Mutating a minibinder against a winged helix-turn-helix regulator

The target is a winged helix-turn-helix transcriptional regulator from the DPANN group.

Target sequence: MKYVTPDEAYDYFLATLSNRNRIKILNLLLEGQKNVTELTKAVGVDQSTISNNLARLKSCGFVTMKPNGKERIYIINKETTEPLMRLINIHTKKYCIECIKRDKKK

Starting binder sequence: SPPTAAELLRGFYEDGVPMFRAGELTARQVRSFLRLYFMSLMRRAPESEREELRRAFRELRAEFARIAQ

The two are predicted to dock like this:
């Protein structure tokens, strides 16, 4: 059995957050729980892409899922992911958006 | 000029401290999120910025340890 070092775990965690669709999903879930149909409509990509990204987010602990009848409801992890996303959003409004705008003008 | 990697890390910390003081983040969360962002910045920072970035991380960890005591 191969050990996963702390750095490898961090790399996997960071790679999970380094996807635009997964970031969009997480920000939508900050607004409240949503099912796959709601996320698909809001993100604007095909449902299989949303489902795959939700599976990745769930396996890494960013979201949880509970069934509601025949639907699956996704909820952001309020103890870890929600406060992280709120801090990231504050920070990126101050710094990264302006850096992206400057790089595009070059 | 764009912010350096060290400036980005310090700004991230400065945004997190008020959340900690308001009870919106635990001390463990601040430490974990600071390390997470530090690792992310190290992956992308040019070599010329890496030593200053490492120094900033050490200083911010030490500062937060004092605040969280």
């Amino acid at each position: 059995m191969k050990y996963v070092t702390p750095d490898e775990a961090y790399d996997y965690f960071l790679a999970t957050l380094s996807n635009r669709n997964r970031i969009k999903i997480l920000n939508l879930l900050l607004e409240g729980q949503k099912n796959v149909t709601e996320l698909t409509k809001a993100v604007g990509v095909d449902q299989s892409t949303i489902s795959n990204n939700l599976a990745r987010l769930k396996s890494c602990g960013f979201v949880t899922m509970k069934p509601n009848g025949k639907e699956r409801i996704y909820i952001i992890n309020k103890e870890t992911t929600e406060p992280l996303m709120r801090l990231i959003n504050i920070h990126t409004k101050k710094y990264c958006i302006e850096c992206i705008k400057r790089d595009k003008k070059k | 000029s764009p912010p350096t990697a060290a400036e980005l890390l310090r700004g991230f910390y400065e945004d997190g401290v008020p959340m900690f003081r308001a009870g919106e983040l635990t001390a463990r969360q601040v430490r974990s999120f600071l390390r997470l962002y530090f690792m992310s910045l190290m992956r992308r920072a040019p070599e010329s910025e890496r030593e200053e970035l490492r120094r900033a991380f050490r200083e911010l960890r030490a500062e937060f340890a004092r605040i969280a005591q």

All structures and effects described here are computed predictions, and none has been checked by experiment.

1. D15T/Q29H is predicted to boost binding over the starting design. On binder helix 1, D15 gives up a salt bridge to target K94, while the threonine keeps contact with I90 and adds L87, a nonpolar patch that may suit its methyl group. On helix 2, H29 retains the hydrogen bond to the target's E79 backbone and also rests against P83. Nearby, binder F12 gains a backbone hydrogen bond with target H91, and binder F33 reaches target L87. Both mutations carry forward as the current lead.

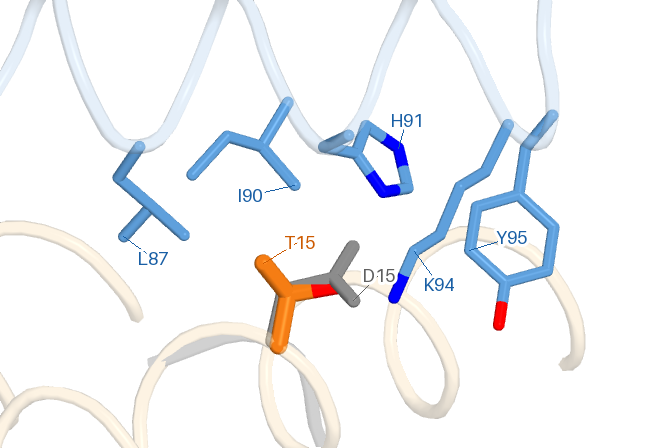
D15T, with the old side chain in gray, the new one in orange, and target L87, I90, H91, K94 and Y95 in blue. Dashes in these pictures mark polar contacts in a single prediction; only those that persist from model to model count as bonds in the text.

2. With S1P/F12Y, predicted binding is much weaker than for the current lead. Binder S1 only grazes target R102, whereas F12 lies against L87 and H91. The variant cannot be placed reliably, but a plausible cause is the tyrosine hydroxyl crowding a close-fitting site.

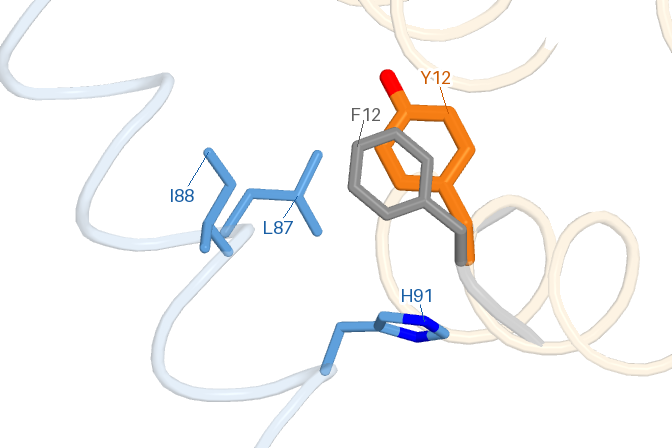
F12Y overlaid on the earlier design's pose, beside target L87, I88 and H91.

3. F33Y/R43P makes a far poorer predicted binder. Y33 keeps the phenylalanine's contacts with target P83, L84 and L87 and adds hydrogen bonds to the T80 and L84 backbone, while P43 loses only glancing contact with D11 and L14. These contacts do not explain the drop. Proline may disrupt binder helix 2, or burying the hydroxyl may cost more than it returns.

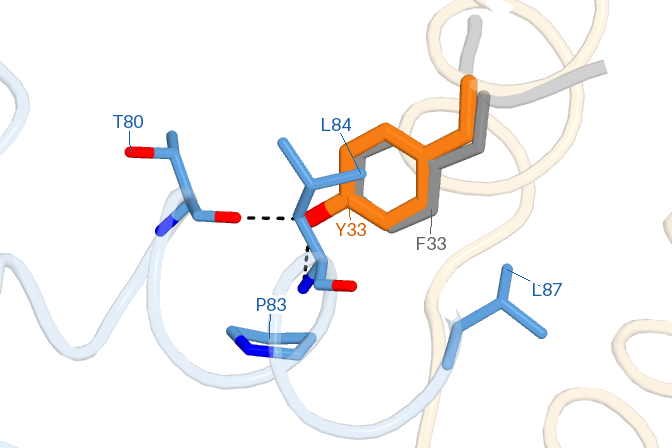
F33Y among target T80, P83, L84 and L87.

4. R35K/L36E is predicted to diminish binding sharply. In the current lead, both of these helix 2 residues touch target Y10, and L36 also nestles against F13 and L14. No dependable binding mode emerges for the variant. A carboxylate in that hydrophobic patch is the likelier problem, since lysine at least preserves the charge at position 35.

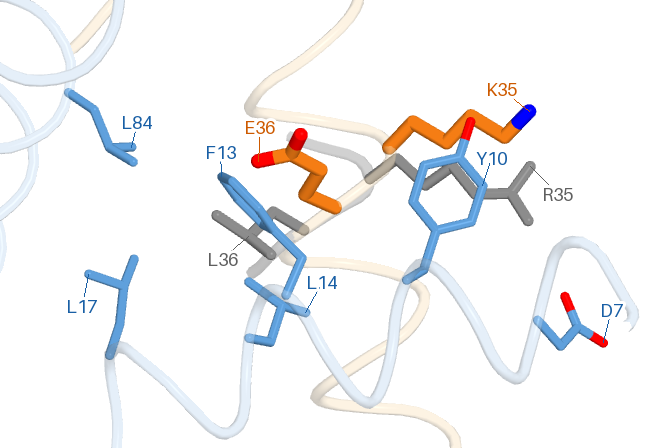
R35K and L36E near target D7, Y10, F13, L14 and L84.

5. The H29R/F33I variant is expected to be a much weaker binder. Binder H29 and F33 normally cover target E79, P83, L84 and L87 between them, and their replacements leave the docking uncertain. Branched isoleucine may fail to fill the space of a flat ring, and flexible arginine may sit less well on the target's proline.

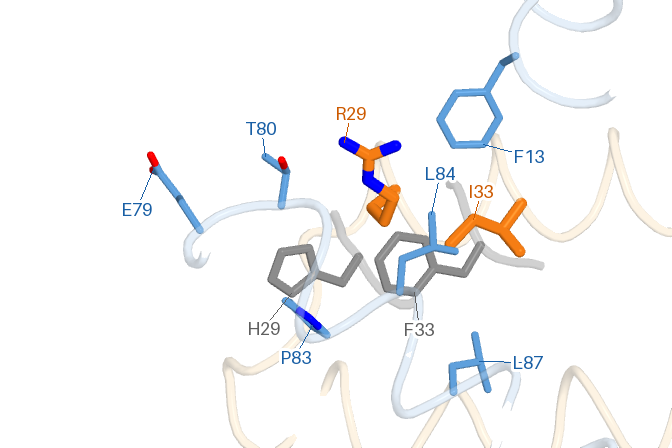
H29R and F33I facing target E79, T80, P83, L84 and L87.

6. P3L/L8N leaves predicted binding essentially unchanged. In the binder's N-terminal loop, L3 settles against target Y95, which the proline only brushed. On helix 1, N8 exchanges the leucine's Y95 contact for a hydrogen bond to target H91. The gains and losses may cancel, and neither mutation is kept.

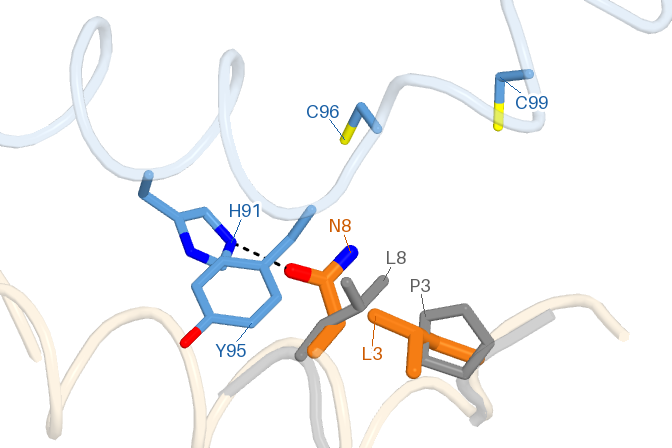
P3L and L8N alongside target H91, Y95, C96 and C99.

7. With M39H/S40H, predicted binding is stronger. On binder helix 2, H39 lies against target Y10 as the methionine did, and H40 makes real contact with L14, which the serine hardly reached. Filling that gap is a reasonable explanation, though the mutations are not tested separately. Both join the current lead.

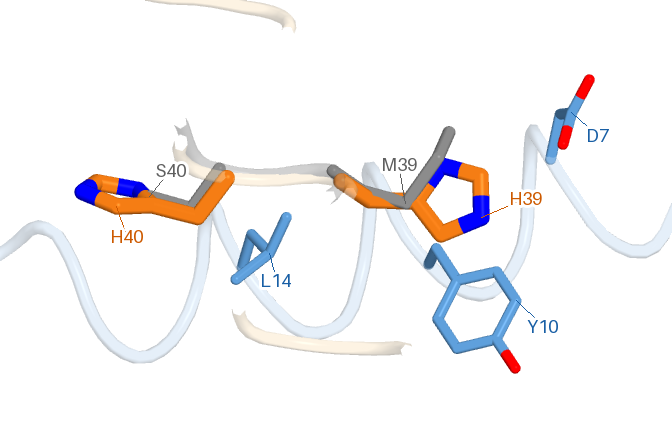
M39H and S40H opposite target D7, Y10 and L14.

8. R43K/L53V gives a better predicted binder. Where R43 only skimmed target D11 and L14, K43 forms a salt bridge with D11. Binder H39 also gains contact with target D7 and a hydrogen bond to D11. Lysine may fit this acidic patch better, although position 53 on helix 3, which has no lasting target contact before or after, could act through the binder's fold. The current lead takes on both mutations.

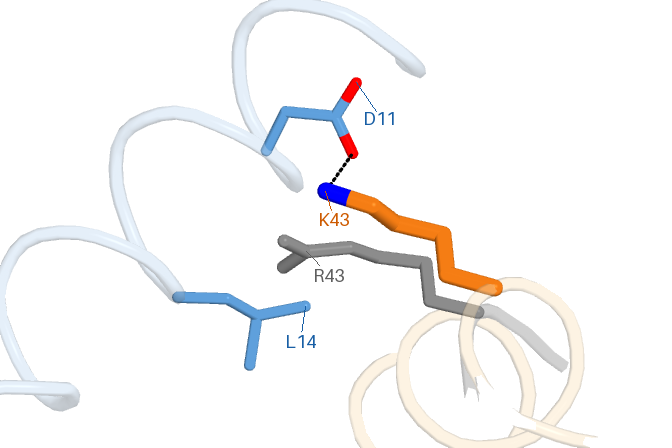
R43K next to target D11 and L14.

9. L25F/K43A is predicted to diminish binding greatly. In the binder's loop between helices 1 and 2, F25 keeps the leucine's contact with target P83 and extends to L87, but A43 loses the salt bridge to D11. That loss probably contributes. Earlier leads managed without the bridge, however, so the bulkier ring may carry a cost of its own.

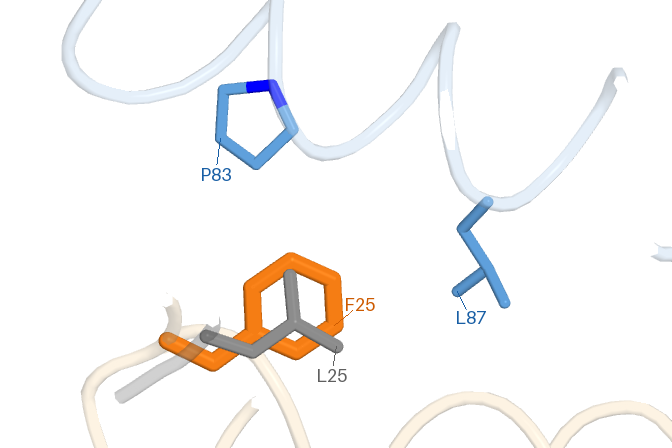
L25F beside target P83 and L87.

10. The P2N/L8V variant is expected to be a weaker binder. Binder P2 rests on target R102, which N2 scarcely reaches. V8 engages target Y95 and I100, where the leucine made only light contacts, and binder P3 also meets Y95. Farther away, binder H39 loses target D7. The new nonpolar contacts apparently do not make up for the losses.

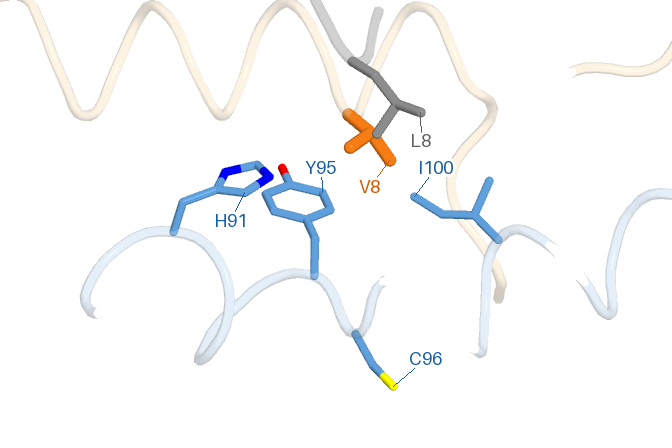
L8V with target H91, Y95, C96 and I100.

11. For Y37S/H39N, predicted binding is far weaker. In the current lead, Y37 both leans on target H91 and hydrogen-bonds to it, while H39 engages D7, Y10 and D11. The variant has no trustworthy placement. Serine and asparagine can form hydrogen bonds too, but they probably lack the reach and surface of these helix 2 rings.

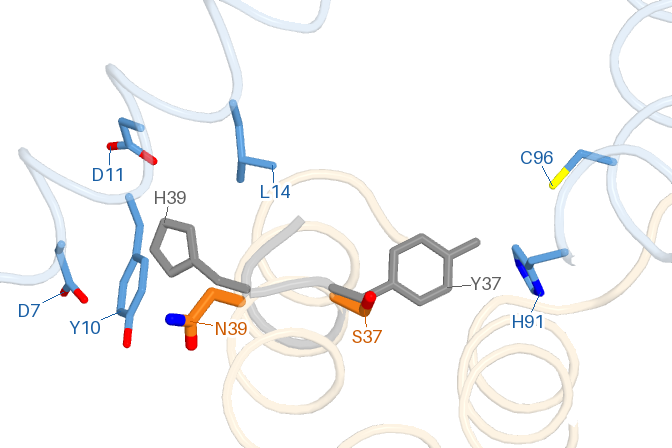
Y37S and H39N superimposed on the earlier design's pose, near target D7, Y10, D11 and H91.

12. G11V/F12H yields a much poorer predicted binder. On binder helix 1, G11 lightly touches target H91 and Y95, next to where F12 meets L87 and H91. The new contacts cannot be assigned with confidence. Valine may crowd the approach of the helices, and histidine may be too polar a partner for the target's leucine.

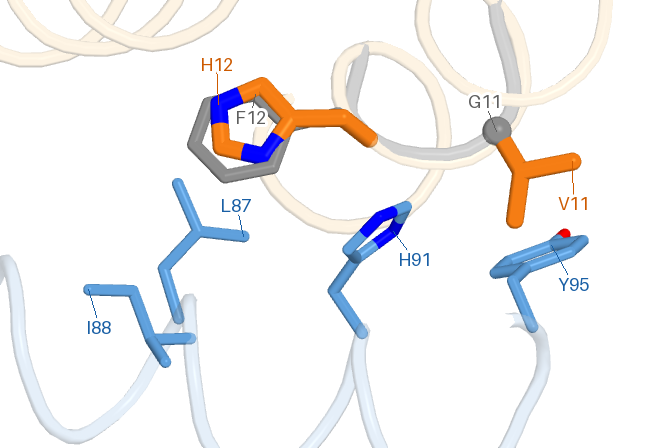
G11V and F12H laid onto the earlier design's pose, with target L87, I88, H91 and Y95.

13. F12M/L36F is predicted to diminish binding severely. The mutations alter the binder's contacts with target L87 and H91 on one side and Y10, F13 and L14 on the other, and no convincing complex results. Both replacements are hydrophobic, which suggests that shape matters as well: methionine lacks the flat ring, and phenylalanine may overfill the leucine's site.

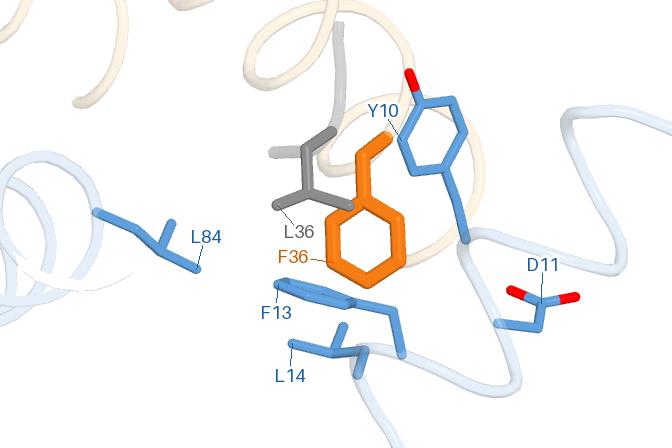
L36F among target Y10, D11, F13, L14 and L84.

14. The S1P/G16K variant is expected to be a far weaker binder. In the current lead, S1 has no persistent target contact, and G16 on helix 1 just brushes target L87. The variant's docking is unresolved. A long, charged side chain beside that leucine seems the likelier cause, although S1P also appears in trial 2 and cannot be cleared.

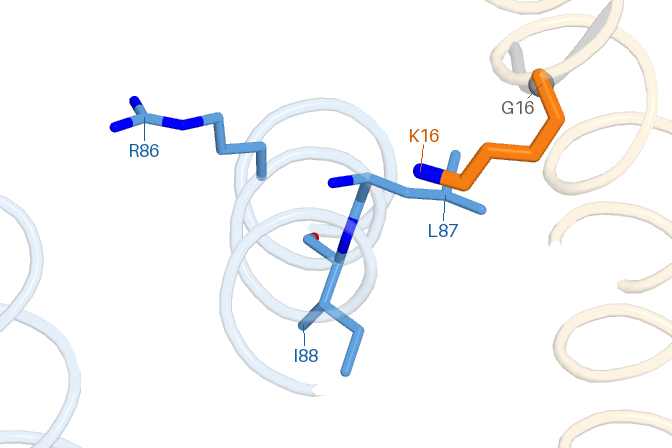
G16K overlaid on the earlier design's pose, close to target R86, L87 and I88.

15. With M19W/H39K, predicted binding is much weaker. M19 on binder helix 1 lies across target R86 and L87, and H39 meets D7, Y10 and D11. The variant finds no reliable orientation. Tryptophan may be too bulky, and lysine, despite complementing the acidic residues, may not reproduce the histidine's fit.

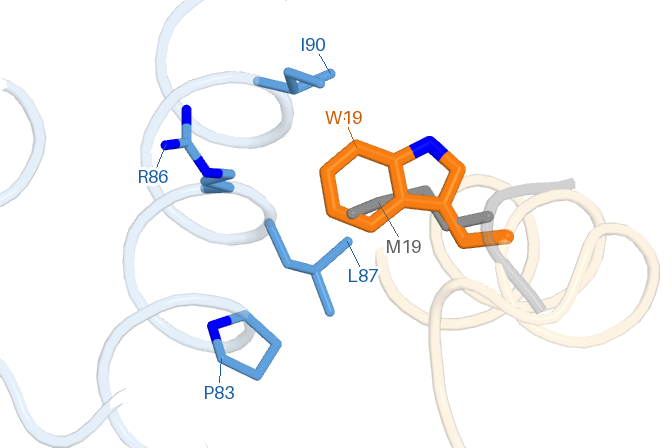
M19W facing target P83, R86, L87 and I90.

16. M19W/R44M is a far poorer predicted binder, again without a well-defined complex. R44 on binder helix 2 makes no sustained target contact, so suspicion falls on the tryptophan shared with trial 15, which may not fit against target R86 and L87. An effect of R44M on the binder's own fold remains possible.

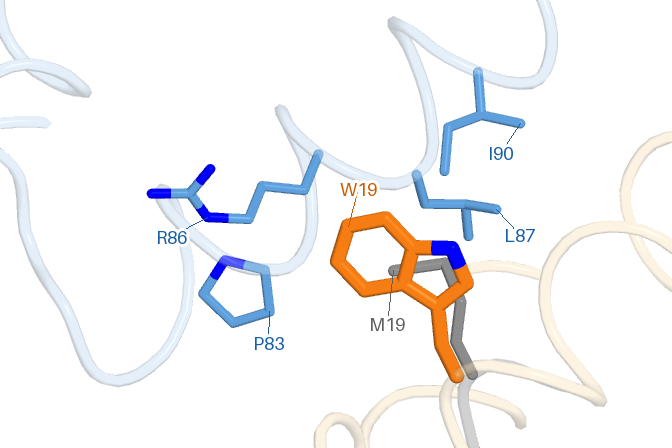
M19W superimposed on the earlier design's pose, beside target P83, R86, L87 and I90.

The best design overall comes from trial 8 and carries D15T/Q29H/M39H/S40H/R43K/L53V. It is expected to be a much stronger binder than the starting design, and its interface is modelled with confidence.

Final binder sequence: SPPTAAELLRGFYETGVPMFRAGELTARHVRSFLRLYFHHLMKRAPESEREEVRRAFRELRAEFARIAQ

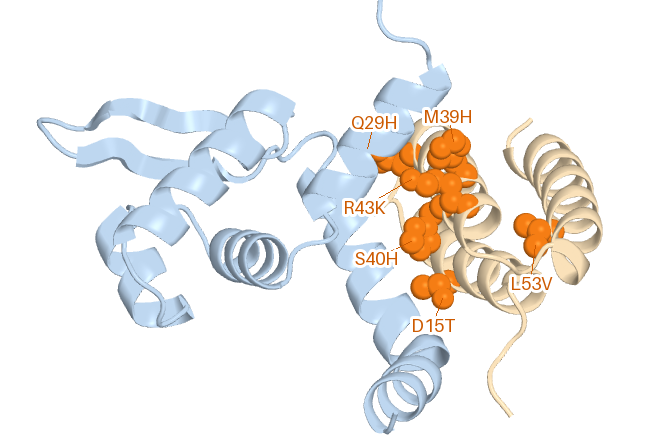
The whole final complex, with the target in pale blue, the binder in pale orange and the side chains that differ from the start as orange spheres.

The predictions favor a binder that covers two largely hydrophobic patches with closely fitting side chains. On the target helix bearing P83, L84, L87, I90 and H91, the binder supplies aromatic F12 and F33, aliphatic M19 and L25, a small uncharged T15, and Y37 with its hydrogen bond to H91. On target Y10, F13 and L14, it centers a leucine at position 36, supported by R35 and histidine rings at 39 and 40.

Around these patches, the favored design pairs binder H29 with the target's E79 backbone, and binder H39 and positively charged K43 with target D11. Its N-terminal P2 and P3 rest on target R102 and C99, respectively.

Because every mutation is tried in a pair, the cautions are inferences. The predictions argue against charge or extra bulk at binder position 36, tryptophan at 19, larger residues in place of G11 and G16, and proline within helix 2. They also favor keeping F12, F33, Y37, H39 and K43, since even a chemically similar replacement, or one that adds contacts, can accompany much weaker predicted binding.